Biochemist: The target is methylated-DNA--[protein]-cysteine S-methyltransferase: MDFKEKCYKLVKKIPKGKITTYKEIAEALGTKGYRAVGNALHNNPNLVVIPCHRVVKSNGEVGGYVEGIERKIELLKKEGIPIKNNRIINFEKYFFRLNKKFK

The starting design is an 82-residue minibinder: NEEGLSFEELLMSLIPIDDMAHKIGEKRAKEAGFSKKDIKKLERHIDNFIEDNPNVKNKEEFFKLFGKELDEAIKIVKKERQ

Modelled complex:
Amino acid sequence: MDFKEKCYKLVKKIPKGKITTYKEIAEALGTKGYRAVGNALHNNPNLVVIPCHRVVKSNGEVGGYVEGIERKIELLKKEGIPIKNNRIINFEKYFFRLNKKFK
Amino acid sequence: NEEGLSFEELLMSLIPIDDMAHKIGEKRAKEAGFSKKDIKKLERHIDNFIEDNPNVKNKEEFFKLFGKELDEAIKIVKKERQ
């Protein structure tokens, strides 16, 4: 399984109404390669199946998205995640940890 | 840019660069005598820099920019301690 497929597999684990970070995904894969994760998610072949909109920056900013940041914010708000000024409000409430063993 | 690299090869080329940035930051924090709390603050600056610069794929350019950001981050963390 190549790196991008590992990223997609982890992203699929993020429940509706929750978010994680590029950092969390990279560290679950044993690396600090946050940019490699970000680039993989920007190449997501199926936005319906792989919910890349649920991956945000570790500083609480929403970050980029294949279909643009406005669409990403729309999707997150529909899932009940509050956003103001492109930042997740009450971040820790919605944070989904992946740093348990990958399975 | 990726000059003959496949997409997967490009992704794999970024990983060691980001890992090295954290190792450099850890070394600089040790040299500065930072506490665990201050090390975490510096790591947040490094995390933010990496996440904010997804398109700086050239290693030499990345570390030139990173060097400037790291110098500033260390100054900020030192001011917050004193």

How does it sit?

Structural biologist: Its first helix lies against target F3, K4 and the stretch from T31 to N43. Its second meets target K23, Y34 and the K57 to N59 loop, while the following loop and third helix reach target R35. All structures and outcomes here are computed predictions, with no binding measurements behind them.

Biochemist: What does L11D+L14S+D19T do?

Structural biologist: Binder L11 rests against target F3, A36, N39 and A40, and L14 against R35 and A36; D19 hydrogen-bonds to target T31 and the K32 backbone. The design comes out far behind in the prediction, with no reliable placement. Losing hydrophobic cover is a plausible cause.

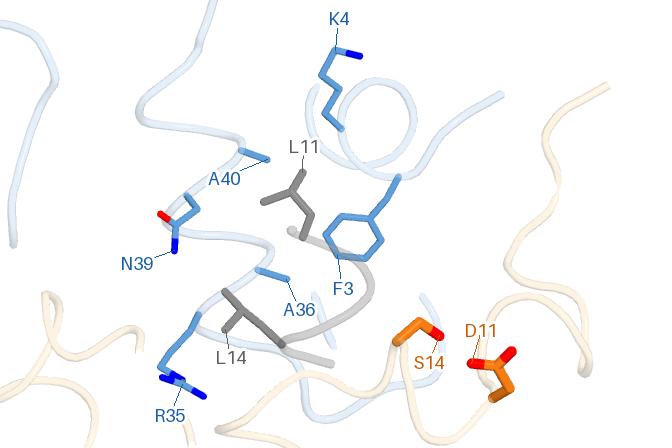
L11D+L14S on the earlier pose, with old side chains gray, new ones orange, and target F3, R35, A36 and A40 blue. Only one of the repeated predictions is pictured each time, with dashes for its possible hydrogen bonds; the discussion ignores those that don't recur across predictions.

Biochemist: And H22F+N53E?

Structural biologist: Binder H22 touches target K32 and Y34, and the N53 backbone hydrogen-bonds to target R35. The pair is predicted to diminish binding. Its pose is uncertain, and neither substitution can be singled out.

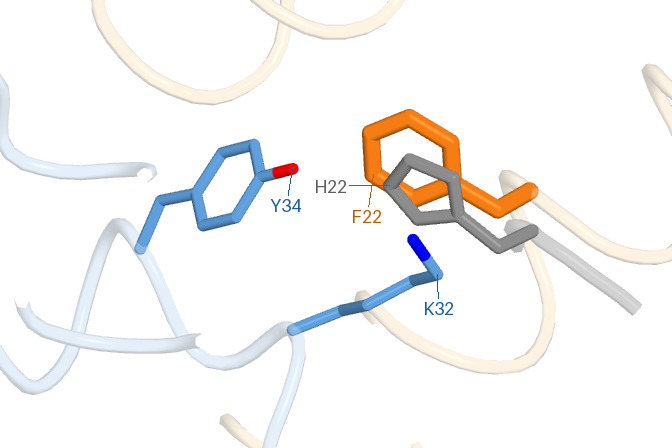
H22F beside target K32 and Y34.

Biochemist: What about D19E+I50L+K57L?

Structural biologist: Binder D19 bonds to target T31 and K32, I50 touches target Y34 and R35, and binder K57 hydrogen-bonds to target N39. This comes out far ahead in the prediction and becomes the working design. E19 keeps the T31 bond, L50 keeps the same neighbors, and L57 only grazes N39. Binder D18 gains a bond to the target Y34 backbone, so the combination may seat the helices better.

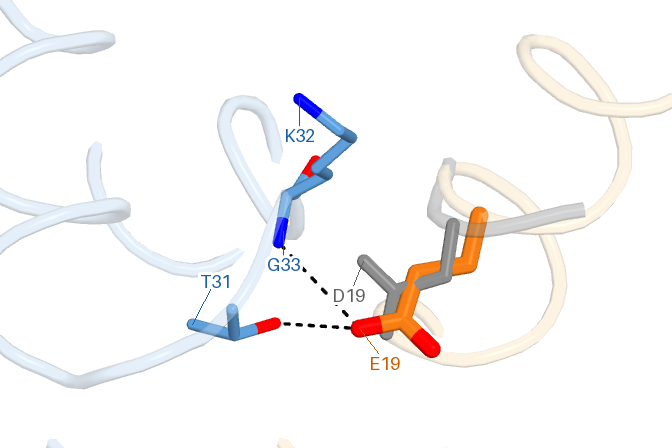
D19E beside target T31, K32 and G33.

Biochemist: How does H22W+K68P fare?

Structural biologist: Binder H22 meets target K32 and Y34; K68 has no steady target contact. Binding is predicted to diminish sharply, and no dependable pose emerges. Proline may disrupt the third helix, or tryptophan may be too bulky.

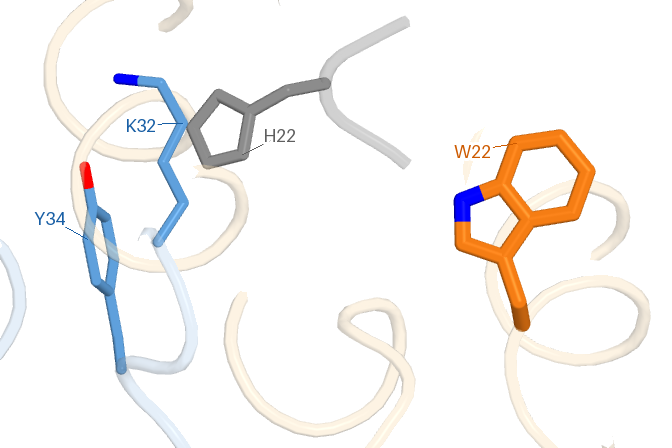
H22W on the earlier pose, near target K32 and Y34.

Biochemist: And E51D+D52G+L57P?

Structural biologist: Binder E51 hydrogen-bonds to target S58 and the K23 backbone, D52 forms a salt bridge with target K57, and L57 grazes target N39. The design falls far behind in the prediction, without a trustworthy pose. Shortening one acid and removing another could dismantle that polar network.

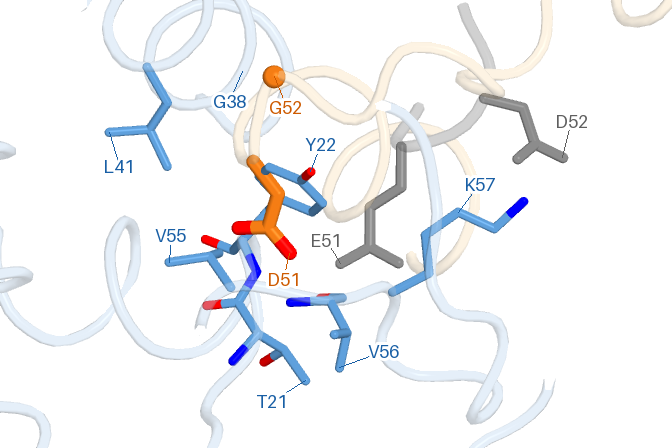
E51D+D52G on the earlier pose, near target Y22 and K57.

Biochemist: What happens with D71E?

Structural biologist: Binder D71, in the third helix, makes no lasting target contact. The substitution is predicted to diminish binding greatly and leaves the placement uncertain. The contacts don't explain this.

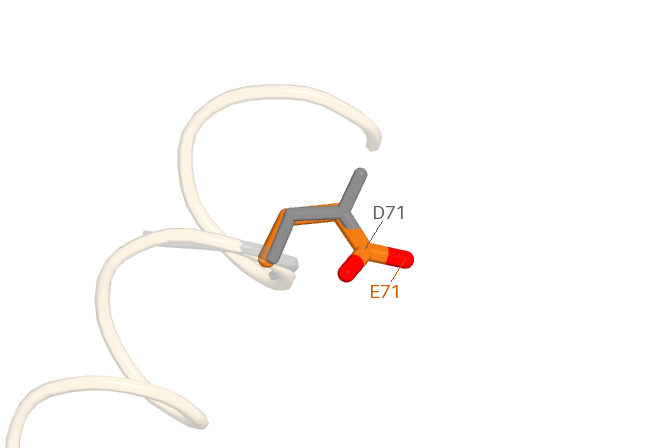
D71E on the earlier pose, with no target residue close enough to draw.

Biochemist: And N48D+F62Q?

Structural biologist: Binder N48 touches target N59, and F62 lies against target R35. This lands far behind in the prediction, with no settled pose. The ring may support both R35 and the binder's core, though the added acid could also matter.

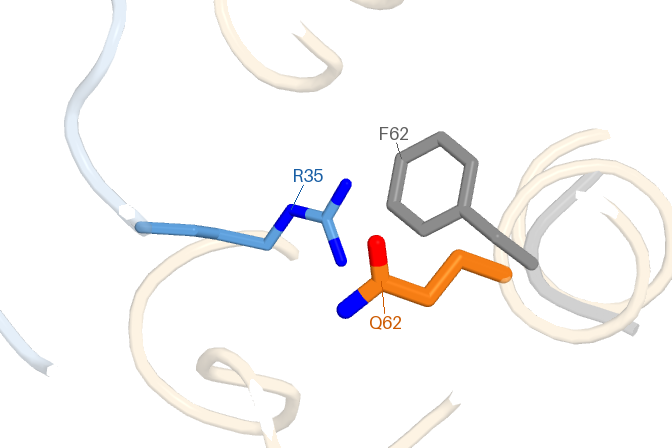
F62Q on the earlier pose, near target R35.

Biochemist: What about L14F+D18S?

Structural biologist: Binder L14 contacts target R35 and A36. D18 forms a salt bridge with target R35 and hydrogen-bonds to the backbone of Y34 and R35. Predicted binding diminishes greatly, and the pose is unreliable. Serine cannot replace that charge, and phenylalanine may crowd the site.

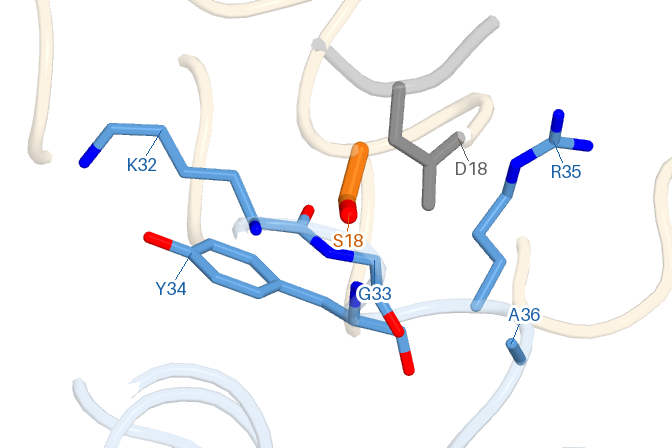
D18S on the earlier pose, near target G33, Y34 and R35.

Biochemist: How about M12H+L50Q?

Structural biologist: Binder M12 leans on target F3, and L50 on target Y34 and R35. The pair comes out behind in the prediction. H12 hardly reaches F3; Q50 keeps Y34 and bonds to the target K32 backbone but leaves R35. The new bond probably doesn't repay the lost nonpolar contact.

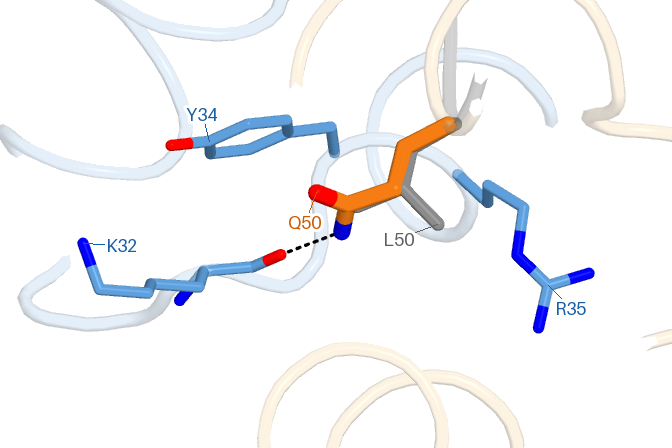
L50Q beside target K32, Y34 and R35.

Biochemist: And I17Q?

Structural biologist: Binder I17 only brushes target R35. The design comes out far behind in the prediction, with no clear placement. So light a contact hardly explains that; perhaps isoleucine stabilizes the binder's fold.

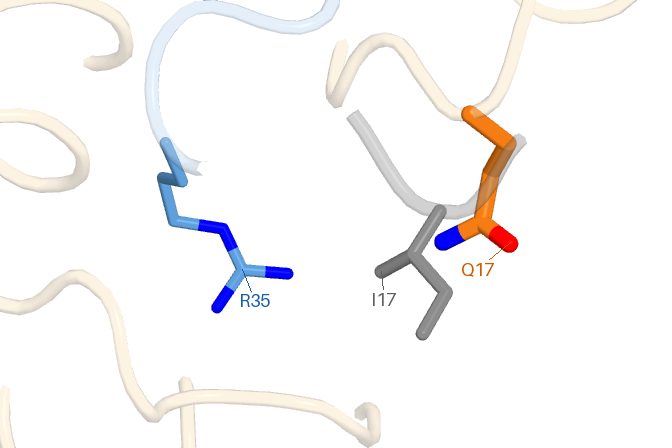
I17Q on the earlier pose, near target R35.

Biochemist: What does N53Y do?

Structural biologist: In the working design, N53 just skims target R35. The prediction is about level, so N53 stays. Tyrosine settles against R35, perhaps offset by binder L50 losing R35 and P54 losing its backbone bond to target N39.

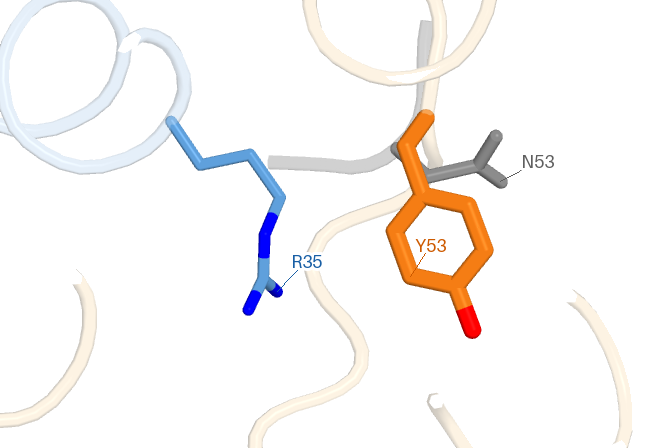
N53Y beside target R35.

Biochemist: And H22R?

Structural biologist: Binder H22 sits against target K32 and Y34. Arginine is predicted to diminish binding. It keeps both neighbors and hydrogen-bonds to Y34, but binder E19 loses target T31 and K32, and D47 loses packing against target K23. A positive charge may sit poorly near these lysines.

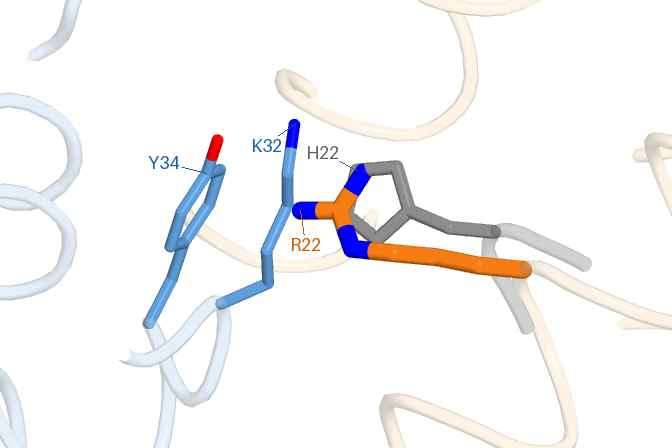
H22R beside target K32 and Y34.

Biochemist: What about E8F?

Structural biologist: Binder E8 touches target F3 and the like-charged D2, and hydrogen-bonds to the F3 backbone. The substitution is predicted to diminish binding greatly, leaving no credible pose. Losing that bond may outweigh any relief from repulsion.

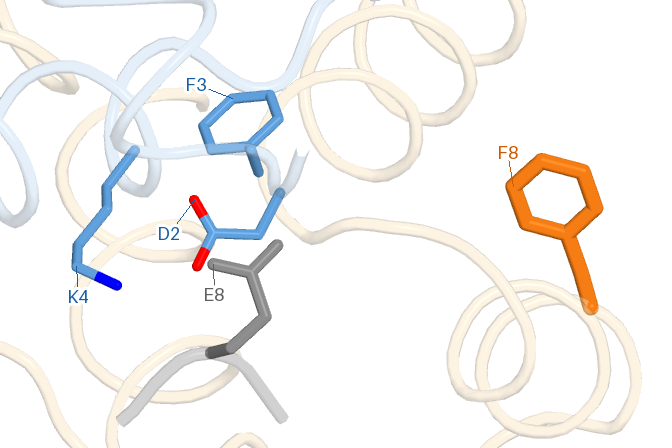
E8F on the earlier pose, near target D2, F3 and K4.

Biochemist: And I15E+D47E?

Structural biologist: Binder I15 nestles against target F3, G33 and A36; D47 forms a salt bridge with target K23 and a hydrogen bond with Y34. This finishes far behind in the prediction, its placement unresolved. Burying a charge is probably costly, and the longer acid may fit poorly.

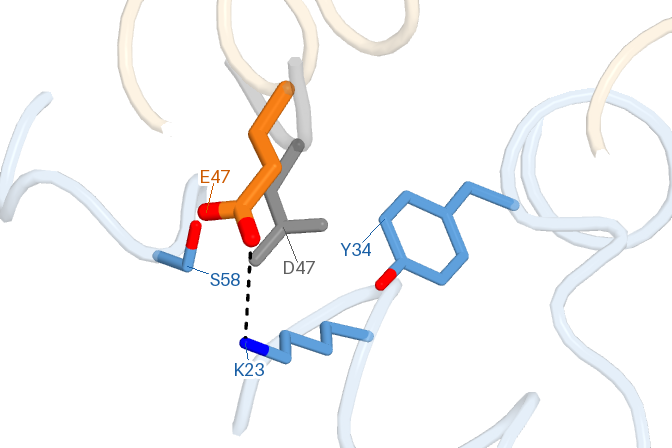
D47E beside target K23, Y34 and S58.

Biochemist: How does F7Q+V56L fare?

Structural biologist: Binder F7 covers target K4, A40 and N43, and the V56 backbone bonds to target R35. The pair is predicted to diminish binding substantially. L56 keeps that bond, but Q7 only grazes target K4, N39 and N43. New contacts elsewhere apparently fail to compensate.

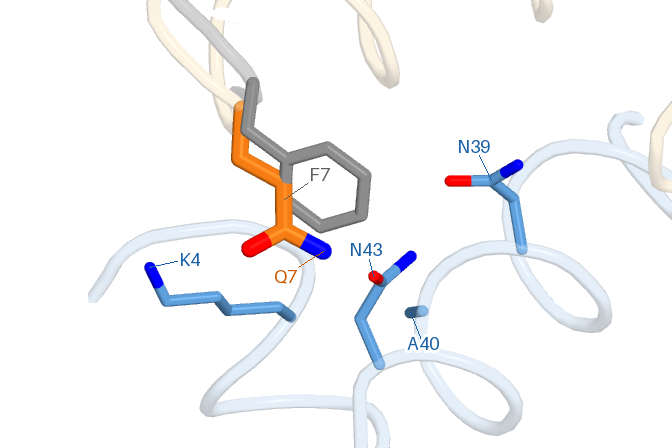
F7Q beside target K4, N39, A40 and N43.

Biochemist: And E8Y?

Structural biologist: Binder E8 lies by target D2 and bonds to the F3 backbone. Tyrosine comes out behind in the prediction. It touches only D2, and binder L11 loses its contact with target K4. As with E8F, the missing backbone bond is a likely cost.

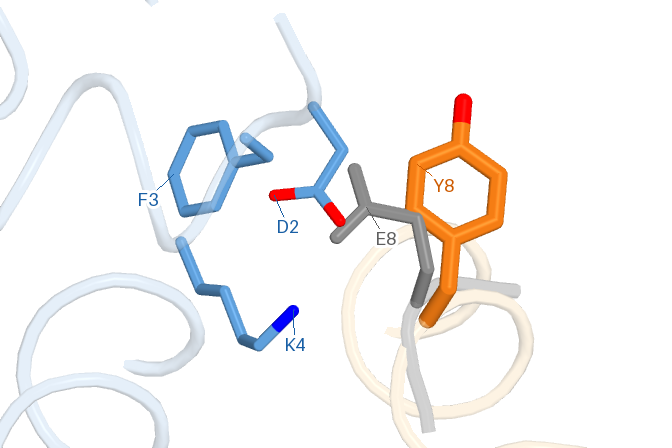
E8Y beside target D2, F3 and K4.

Biochemist: What about H22F alone?

Structural biologist: Binder H22 still contacts target K32 and Y34. Phenylalanine is predicted to boost binding and joins the working design. It keeps those neighbors, and a nonpolar ring may better suit the lysine's carbon chain and the tyrosine's ring. That casts suspicion on N53E in the earlier pair, although the background differed.

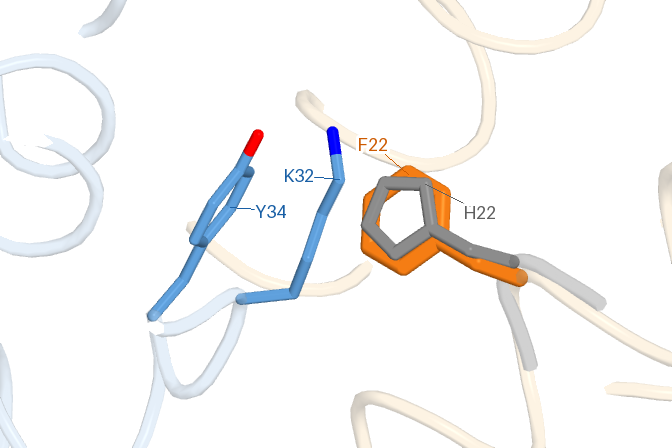
H22F beside target K32 and Y34.

Biochemist: And M20L+P54W?

Structural biologist: Binder M20 has no steady target contact, while the P54 backbone bonds to target N39. The pair comes out ahead in the prediction and is kept. W54 retains that bond and spreads over target R35, G38, N39 and H42; L20 stays off the interface. The broad ring plausibly helps, but neither substitution is isolated.

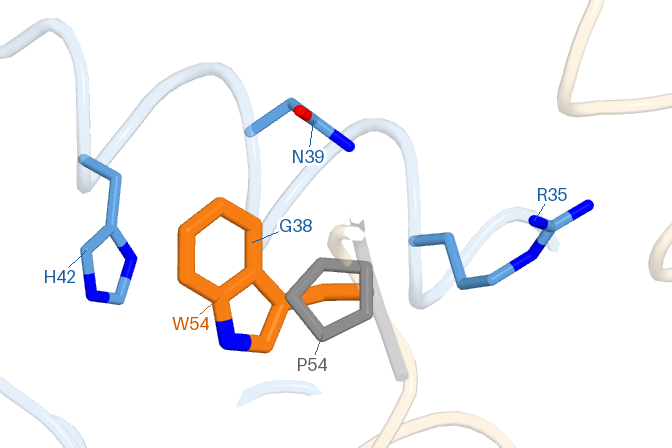
P54W beside target R35, G38, N39 and H42.

Biochemist: Which design is best overall?

Structural biologist: The one carrying D19E+M20L+H22F+I50L+P54W+K57L, far ahead of the start in the prediction and with a confidently modelled interface: NEEGLSFEELLMSLIPIDELAFKIGEKRAKEAGFSKKDIKKLERHIDNFLEDNWNVLNKEEFFKLFGKELDEAIKIVKKERQ

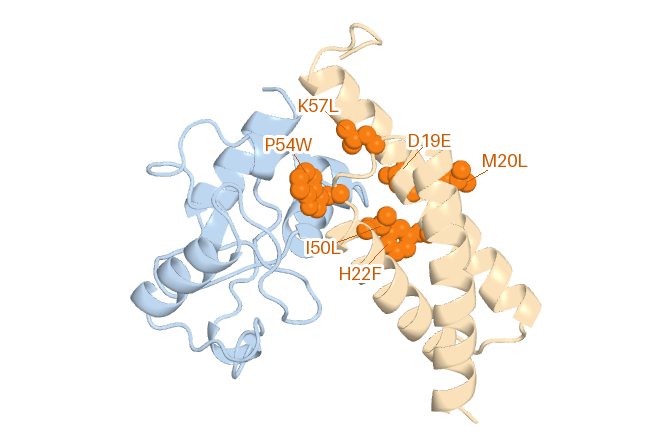
The final complex, with the target pale blue, the binder pale orange and substituted side chains as orange spheres.

Biochemist: So what does this target want from a binder?

Structural biologist: The predictions favor hydrophobic side chains at binder positions 7, 11, 12, 14 and 15, covering the surface around target F3, A36 and A40. They favor surrounding target Y34 and R35 with an acid at binder 18 and nonpolar groups, namely F22, L50, W54 and F62. Other binder acids supply polar anchors: E8 to the target F3 backbone, E19 to T31, D47 to K23, E51 to S58 and D52 to target K57. Many of these preferences are inferred from combined substitutions.

The predictions disfavor polar groups on the hydrophobic face, aromatics at binder 8 and arginine at 22, and both designs introducing proline fare poorly. Binder I17 and D71 warn that a position with little or no target contact is not necessarily free to change.